The target is peptide deformylase, a metalloenzyme that removes the formyl group from newly made bacterial proteins. Its binding site here is a pocket framed by loops, strands and helices. The binder is a 70-residue minibinder with two helices and a C-terminal tail.

Target sequence: MAILPIRHYPDPVLKNKSEPILTITEEIKTLAADMAETMYAAPGVGLAAPQVGINKKLVVMDCAPKENPELIVAINPEIIEREGDSFEEEGCLSVPGYYCRIKRNSHVKVRYQNLEGQTVEREATGLLAIAFQHEIDHLHGLLFVDHLSSLKKNMFRKKYQKIQRQQEQEL

Starting binder, the first working design: QPSEADLRYRAYQALRRAFERFIAAIYRRAGRRRSRESRRARERRLDRLEARLERRFRELMPERFGNFDF

Predicted structure:
């Protein structure tokens, strides 16, 4: 398993729409494993294939406690039901150091294929519901900051430039 | 019943909200202009203060709550 380079805003690969995975090949299984290793090493609780430069509909997530991991590999995930509201802080491995509150649904039902090719339907609340919505957005070329109003997007750009300068100085 | 992960996540979010209130209170008190301080100088001072406090928050929280980045 390998650690893949994580792509950062404003890399254009993050804006591309991802293509469905029609066949679960050994390459796809290797990509899922590499993405999981990359997610754990970052560390994070989710990673979408565009974040490692690959525009395919593949997501990995693990929202469980570290002591009892529960890796989810979701191929071609689709939200089929959503309800309720949440407004919690999010961060993104592709927008390092920036955090803001994002309006999400508090409950989602997601349909996806696992690595065995089986269709799975999963209901999610809490952190996992946010993770599914955040990661599926990546497959559609959307970052969490794209949910911000125009005013807040301008504030994001200014603050992120400052964060990037500070991170460069600390290297 | 909420899972352990959901409870830890909710505790993190509650602490984050408390920290945001703390930052707001600091801005209210420290945001007053000092003698001979321009508007831009005040903005830079407040930005540096917020950056230091945010950095401290981010340094302390992963060990206690884990990391919630996507």
């Amino acid at each position: 398993m390998a650690i893949l380079p994580i792509r950062h805003y404003p890399d254009p690969v993050l804006k591309n729409k991802s293509e469905p995975i029609l066949t679960i090949t050994e390459e796809i299984k290797t990509l899922a494993a590499d993405m999981a290793e990359t997610m754990y090493a970052a560390p994070g609780v989710g990673l979408a294939a565009p974040q490692v430069g690959i525009n395919k509909k593949l997501v990995v997530m693990d929202c469980a406690p570290k002591e009892n991991p529960e890796l989810i590999v979701a191929i071609n995930p689709e939200i089929i039901e959503r309800e309720g509201d949440s407004f919690e802080e999010e961060g993104c491995l592709s927008v390092p150091g920036y955090y803001c509150r994002i309006k999400r649904n508090s409950h989602v039902k997601v349909r996806y294929q696992n690595l065995e090719g089986q269709t799975v339907e999963r209901e999610a609340t809490g952190l996992l519901a946010i993770a599914f919505q955040h990661e599926i957005d990546h497959l559609h070329g959307l970052l969490f900051v794209d949910h911000l109003s125009s005013l807040k997007k301008n504030m994001f750009r200014k603050k992120y430039q400052k964060i990037q300068r500070q991170q460069e100085q600390e290297l | 019943q909420p899972s352990e992960a959901d409870l830890r996540y909710r505790a993190y979010q509650a602490l984050r909200r408390a920290f945001e209130r703390f930052i707001a209170a600091i801005y209210r008190r420290a945001g007053r202009r000092r003698s001979r301080e321009s508007r831009r100088a005040r903005e830079r001072r407040l930005d540096r203060l917020e950056a230091r406090l945010e950095r401290r928050f981010r340094e302390l929280m992963p060990e206690r709550f884990g990391n919630f980045d996507f």

All structures and binding effects below are predicted by computation, not measured in a laboratory.

## Variant 1

Problem: Binder Glu20, in helix 1, pairs with target Arg101 near the like-charged Glu89. Phe70, ending the tail, fills a pocket lined by target Val45, Leu127, Ile130, Ala131 and His134. What does p.Glu20Ile + p.Phe70Asp do?

Solution: Predicted binding is greatly reduced, and no reliable complex emerges. Burying a carboxylate in this largely nonpolar pocket is probably costly, though the other mutation may contribute.

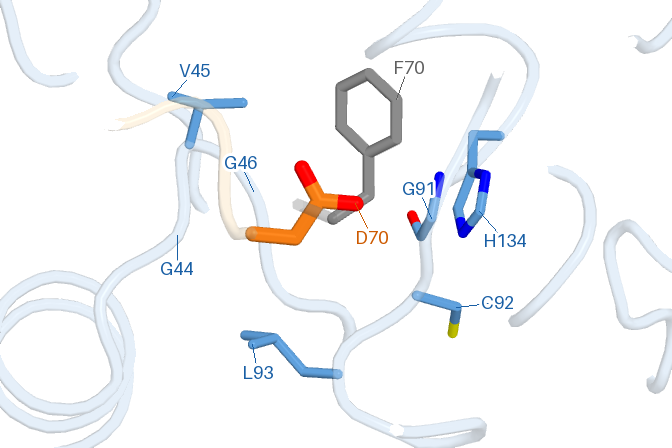
Binder p.Phe70Asp, overlaid on the working design's pose near target Val45, Leu93 and His134, with the old side chain gray, the new orange and target residues blue. Each close-up shows one of several predicted models, with close polar atoms joined by dashes; a bond that most other predictions lack is treated as absent in the text.

## Variant 2

Problem: Binder Arg8 grazes target Pro65 and Lys66, Glu50 in helix 2 pairs with target Lys159, and tail Phe68 rests on target Leu127. How does p.Arg8Lys + p.Glu50Arg + p.Phe68His fare?

Solution: The modelled interaction gets weaker, with placement uncertain. Arg50 may repel the target lysine, and histidine is a more polar partner for leucine.

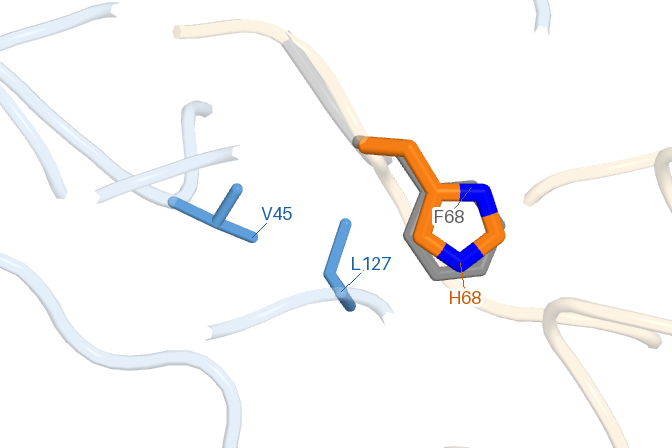
Binder p.Phe68His with target Val45 and Leu127.

## Variant 3

Problem: Binder Tyr9, in helix 1, touches target Leu127 and Ile130. Tail Asp69 contacts target Leu93 and hydrogen-bonds to Tyr99 and the Val45 backbone. What follows from p.Tyr9Phe + p.Asp69Leu?

Solution: Predicted affinity rises, and this becomes the working design. Phe9 also reaches target Glu88. Leu69 loses the tyrosine hydrogen bond but adds contact with target Gly91 and a backbone bond to Gly46. Either mutation may help by making a nonpolar contact easier to bury.

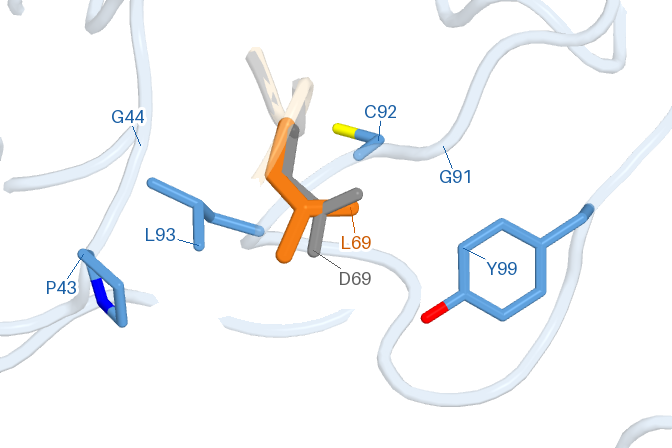
Binder p.Asp69Leu with target Gly91, Leu93 and Tyr99.

## Variant 4

Problem: Binder Gln13 hydrogen-bonds to target Arg101 and the Glu89 backbone, Phe68 covers target Leu127, and Leu69 meets target Gly91, Leu93 and Tyr99. What is expected of p.Gln13Arg + p.Phe68His + p.Leu69Trp?

Solution: The variant is predicted to bind far more weakly and has no dependable placement. Tryptophan may crowd the pocket entrance, while Arg13 could repel target Arg101.

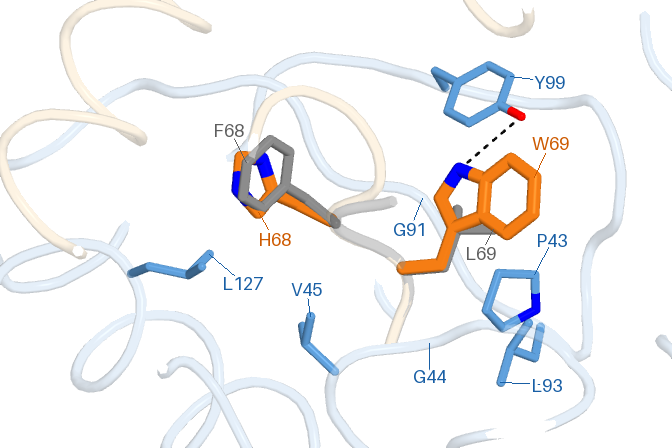
Binder p.Leu69Trp + p.Phe68His with target Leu93, Tyr99 and Leu127.

## Variant 5

Problem: Binder Arg56 and Pro62, in helix 2, make no lasting target contact. How does p.Arg56Glu + p.Pro62Gln compare?

Solution: Predicted binding is essentially unchanged, and the working design stays. Glu56 remains free and Gln62 only brushes target Pro43, suggesting both positions are peripheral.

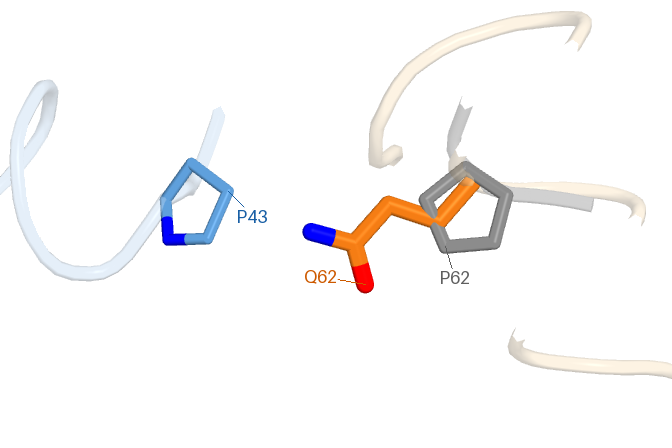
Binder p.Pro62Gln with target Pro43.

## Variant 6

Problem: Binder Phe9 touches target Glu88, Leu127 and Ile130. Arg58 pairs with target Glu89 and lies against Tyr99, while tail Asn67 meets target Pro43. What does p.Phe9Tyr + p.Arg58Glu + p.Asn67Arg do?

Solution: Predicted affinity falls. Arg67 takes over the partners that Glu58 abandons, but Tyr9 retains only target Leu127. The looser fit of helix 1 may outweigh the replacement salt bridge.

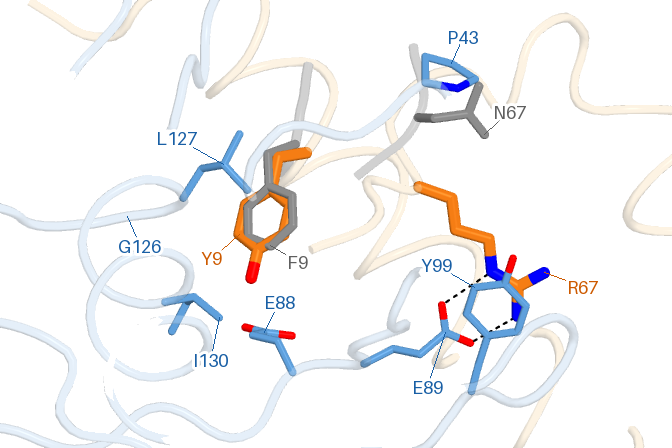
Binder p.Phe9Tyr + p.Asn67Arg with target Glu89, Tyr99 and Leu127.

## Variant 7

Problem: Binder Glu20 pairs with target Arg101, Leu69 sits against target Leu93, and Phe70 occupies the pocket. How does p.Glu20Arg + p.Leu69Phe + p.Phe70Asp fare?

Solution: The modelled interaction gets much weaker, without a trustworthy bound arrangement. As in variant 1, aspartate in the pocket is the likely liability.

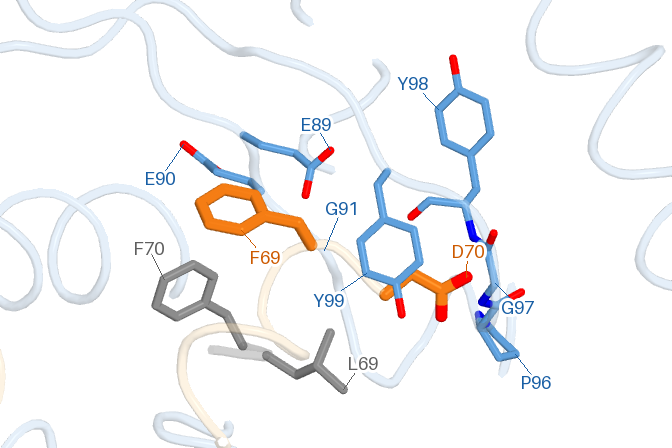
Binder p.Phe70Asp + p.Leu69Phe, overlaid on the working design's pose near target Glu89, Gly91 and Tyr99.

## Variant 8

Problem: Binder Glu20 lies between target Arg101 and Glu89, while Arg44 and Ala51 in helix 2 lack steady partners. What follows from p.Glu20Arg + p.Arg44Glu + p.Ala51Ile?

Solution: Predicted binding is improved, and all three mutations carry forward. Arg20 forms a salt bridge with target Glu89, Ile51 nestles against target Lys162, Ile163 and Gln166, and Glu44 stays unengaged. Turning repulsion into attraction and adding nonpolar contact could both help.

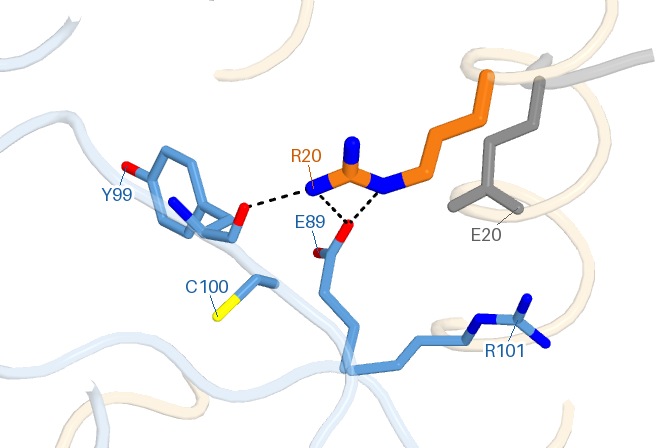
Binder p.Glu20Arg with target Glu89, Tyr99 and Arg101.

## Variant 9

Problem: Binder Arg20 pairs with target Glu89, and Phe68 rests on target Leu127. What is expected of p.Arg20Trp + p.Phe68Lys?

Solution: The pair is predicted to diminish binding sharply, leaving the binder's position unresolved. Tryptophan cannot form the salt bridge, and lysine probably suits the leucine surface poorly.

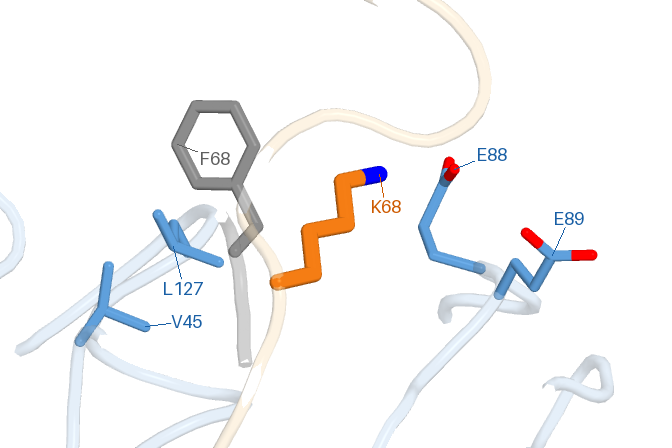
Binder p.Phe68Lys with target Val45, Glu88 and Leu127.

## Variant 10

Problem: Binder Glu4 leans on target Pro65, and Phe9 on target Glu88, Leu127 and Ile130. What does p.Glu4Ser + p.Phe9Ala do?

Solution: Predicted affinity falls steeply. Ser4 only skims the proline, and Ala9 holds no stable contact. Shrinking both side chains apparently leaves the start of helix 1 poorly supported.

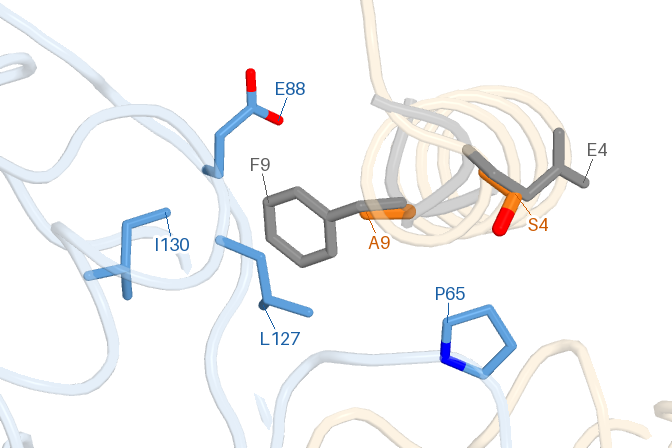
Binder p.Phe9Ala + p.Glu4Ser with target Pro65, Leu127 and Ile130.

## Variant 11

Problem: Binder Leu69 touches target Gly91 and Leu93, and Phe70 fills the pocket, its backbone bonded to both those residues. How does p.Leu69Gln + p.Phe70Gln compare?

Solution: The variant is predicted to bind more weakly. Gln69 gains a hydrogen bond to the target Cys92 backbone but loses that to Gly46. Gln70 stays in the pocket yet loses target Glu90, Leu127, Ile130 and the Leu93 bond, so it probably fills the space less well.

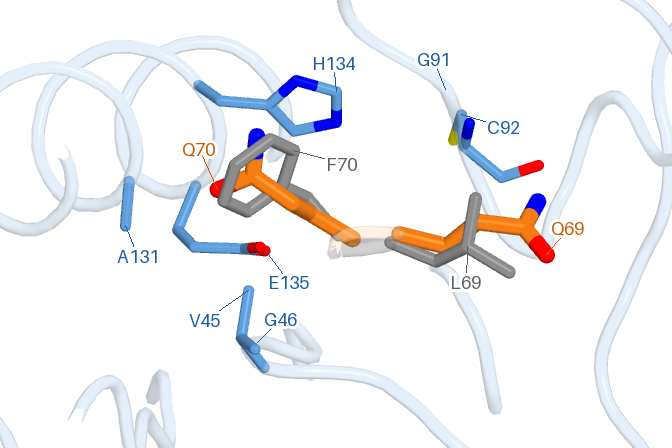
Binder p.Phe70Gln + p.Leu69Gln with target Val45, Cys92 and His134.

## Variant 12

Problem: Binder Arg8 now forms a salt bridge with target Glu67, while Glu44 has no regular partner. What follows from p.Arg8Gln + p.Glu44Phe?

Solution: Predicted binding is reduced. Neither new residue engages the target steadily, and binder Arg48 loses a hydrogen bond to target Gln166. The missing salt bridge is a plausible cause.

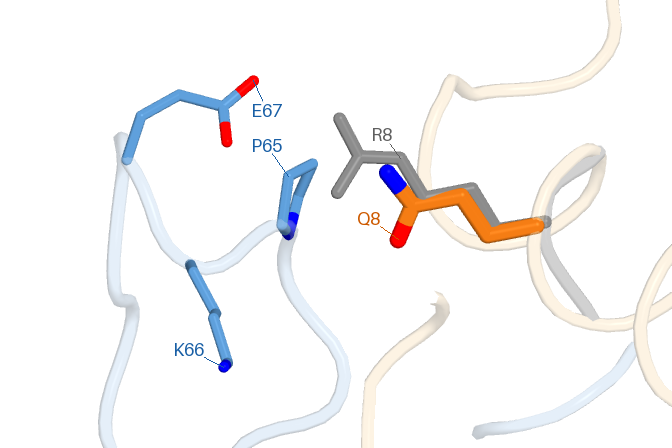
Binder p.Arg8Gln with target Pro65, Lys66 and Glu67.

## Variant 13

Problem: Binder Phe9 covers target Leu127 and Ile130, Glu50 pairs with target Lys159, and Arg52 grazes target Gln166 and Glu170. How does p.Phe9Thr + p.Glu50Ile + p.Arg52Ala fare?

Solution: The modelled interaction gets far weaker, and no convincing complex forms. Removing an aromatic contact and a salt bridge together probably undermines both helices' hold.

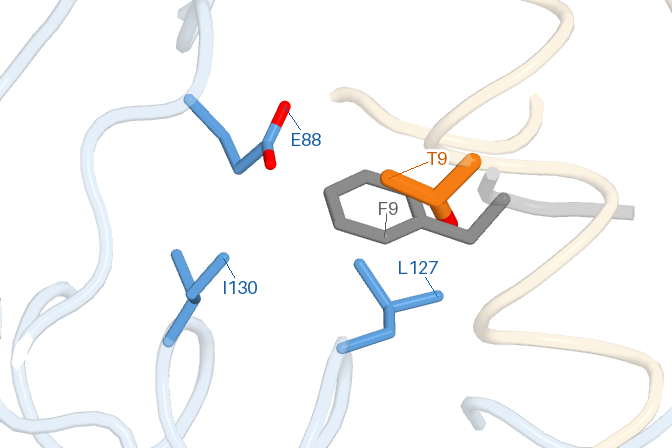
Binder p.Phe9Thr with target Glu88, Leu127 and Ile130.

## Variant 14

Problem: Binder Phe9 covers target Leu127 and Ile130, Tyr12 brushes target Glu89, and Leu69 bonds to the target Val45 and Gly46 backbone. What is expected of p.Phe9Thr + p.Tyr12His + p.Leu69Val?

Solution: Predicted binding is greatly reduced. His12 hydrogen-bonds to target Glu89, and Val69 meets target Cys92 and Leu93 but loses Gly46. Thr9 merely grazes target Glu88, and nearby binder residues lose contacts, suggesting that helix 1 loosens without the ring.

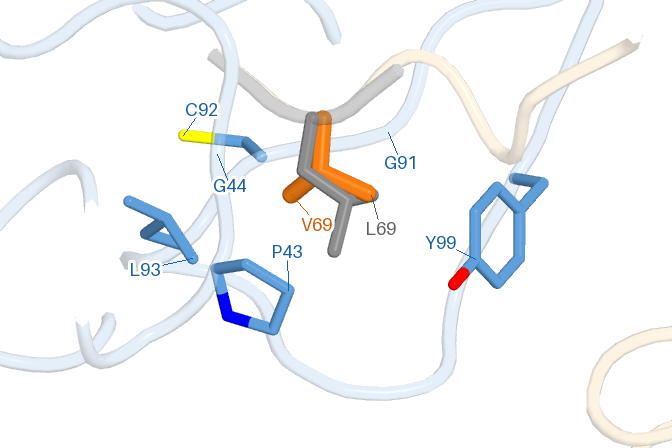
Binder p.Leu69Val with target Gly91, Cys92 and Leu93.

## Variant 15

Problem: Binder Tyr27, in helix 1, has no steady target contact, Arg58 hydrogen-bonds to target Tyr99, and Leu69 touches target Gly91 and Leu93. What does p.Tyr27Arg + p.Arg58Gln + p.Leu69Thr do?

Solution: This combination is predicted to boost binding and becomes the working design. Arg27 stays free, Gln58 lies against target Tyr99 without the hydrogen bond, and Thr69 meets target Cys92 and Leu93, keeping the Val45 backbone bond. These contacts do not explain the gain. They do resemble Val69's, which points blame in variant 14 toward Thr9.

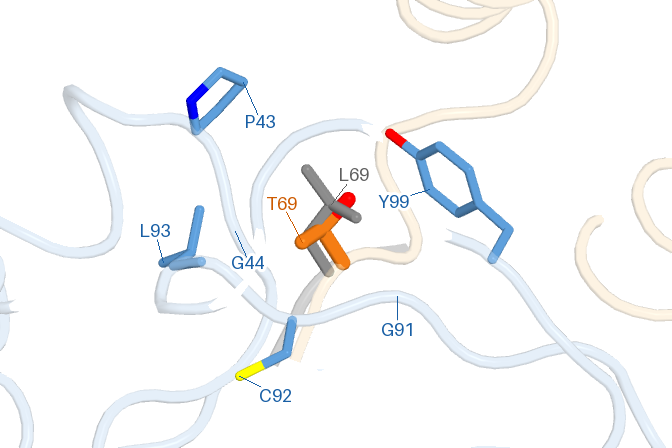
Binder p.Leu69Thr with target Gly91, Cys92 and Leu93.

## Variant 16

Problem: Binder Gln13 hydrogen-bonds to the target Glu89 backbone, Glu54 in helix 2 touches target Tyr99, and Phe70 occupies the pocket. What follows from p.Gln13Trp + p.Glu54Leu + p.Phe70Arg?

Solution: Predicted affinity drops sharply, with no credible placement. The pocket may accept positive charge no better than negative, and Trp13 could crowd the target strand.

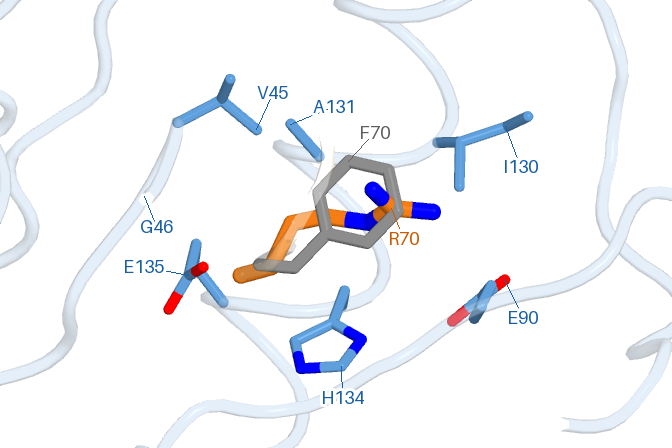
Binder p.Phe70Arg with target Val45, His134 and Glu135.

## Variant 17

Problem: Binder Arg8 pairs with target Glu67, while Phe9 and Phe70 both touch target Leu127 and Ile130. How does p.Arg8Tyr + p.Phe9Ala + p.Phe70Leu compare?

Solution: The modelled interaction gets weaker. Tyr8 trades the salt bridge for contact with target Pro65, Ala9 reaches only target Leu127, and Leu70 loses both shared partners. Smaller nonpolar side chains seem unable to replace the rings.

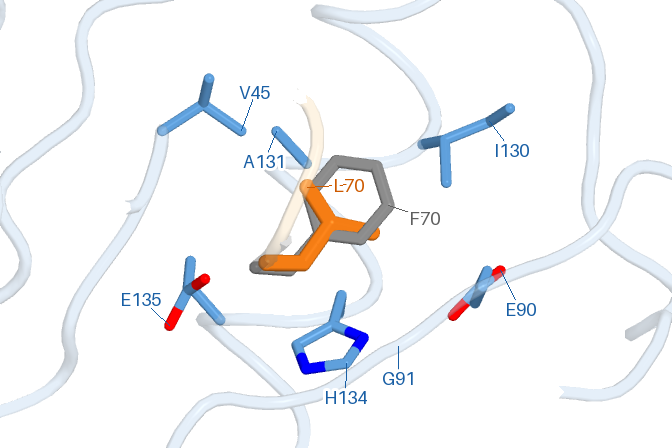
Binder p.Phe70Leu with target Val45, Ile130 and His134.

## What the target asks of a binder

The best design is variant 15, which retains the mutations of variants 3 and 8 and is predicted to bind far more tightly than the start.

Final sequence: QPSEADLRFRAYQALRRAFRRFIAAIRRRAGRRRSRESRRAREERLDRLEIRLERRFQELMPERFGNFTF

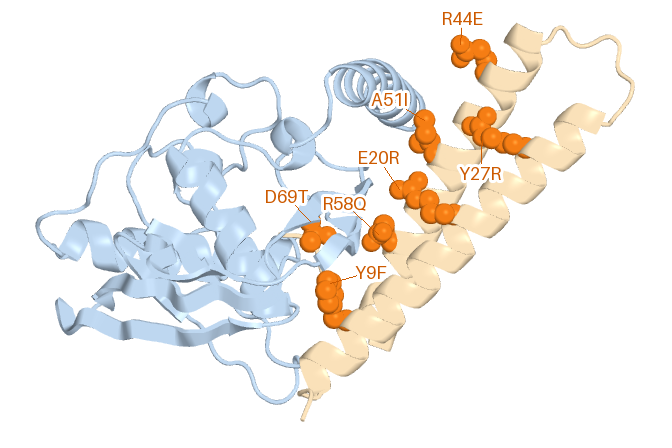
The final complex, with the target pale blue, the binder pale orange and side chains that differ from the start as orange spheres.

Because mutations always came in groups, individual preferences are inferences. The predictions favor phenylalanine at binder position 70 to fill the pocket, and at 9 and 68 to cover target Leu127. Position 69 accommodates leucine or threonine, its backbone bonded to target Val45.

Around this core, the predictions favor binder Gln13 and Arg20 facing target Glu89, Arg8 facing target Glu67, and Glu50 facing target Lys159. Nonpolar Ile51 suits the target helix bearing Ile163. The predictions argue against charged, polar or smaller residues at binder position 70, small ones at 9, histidine or lysine at 68, and bulky rings at 69.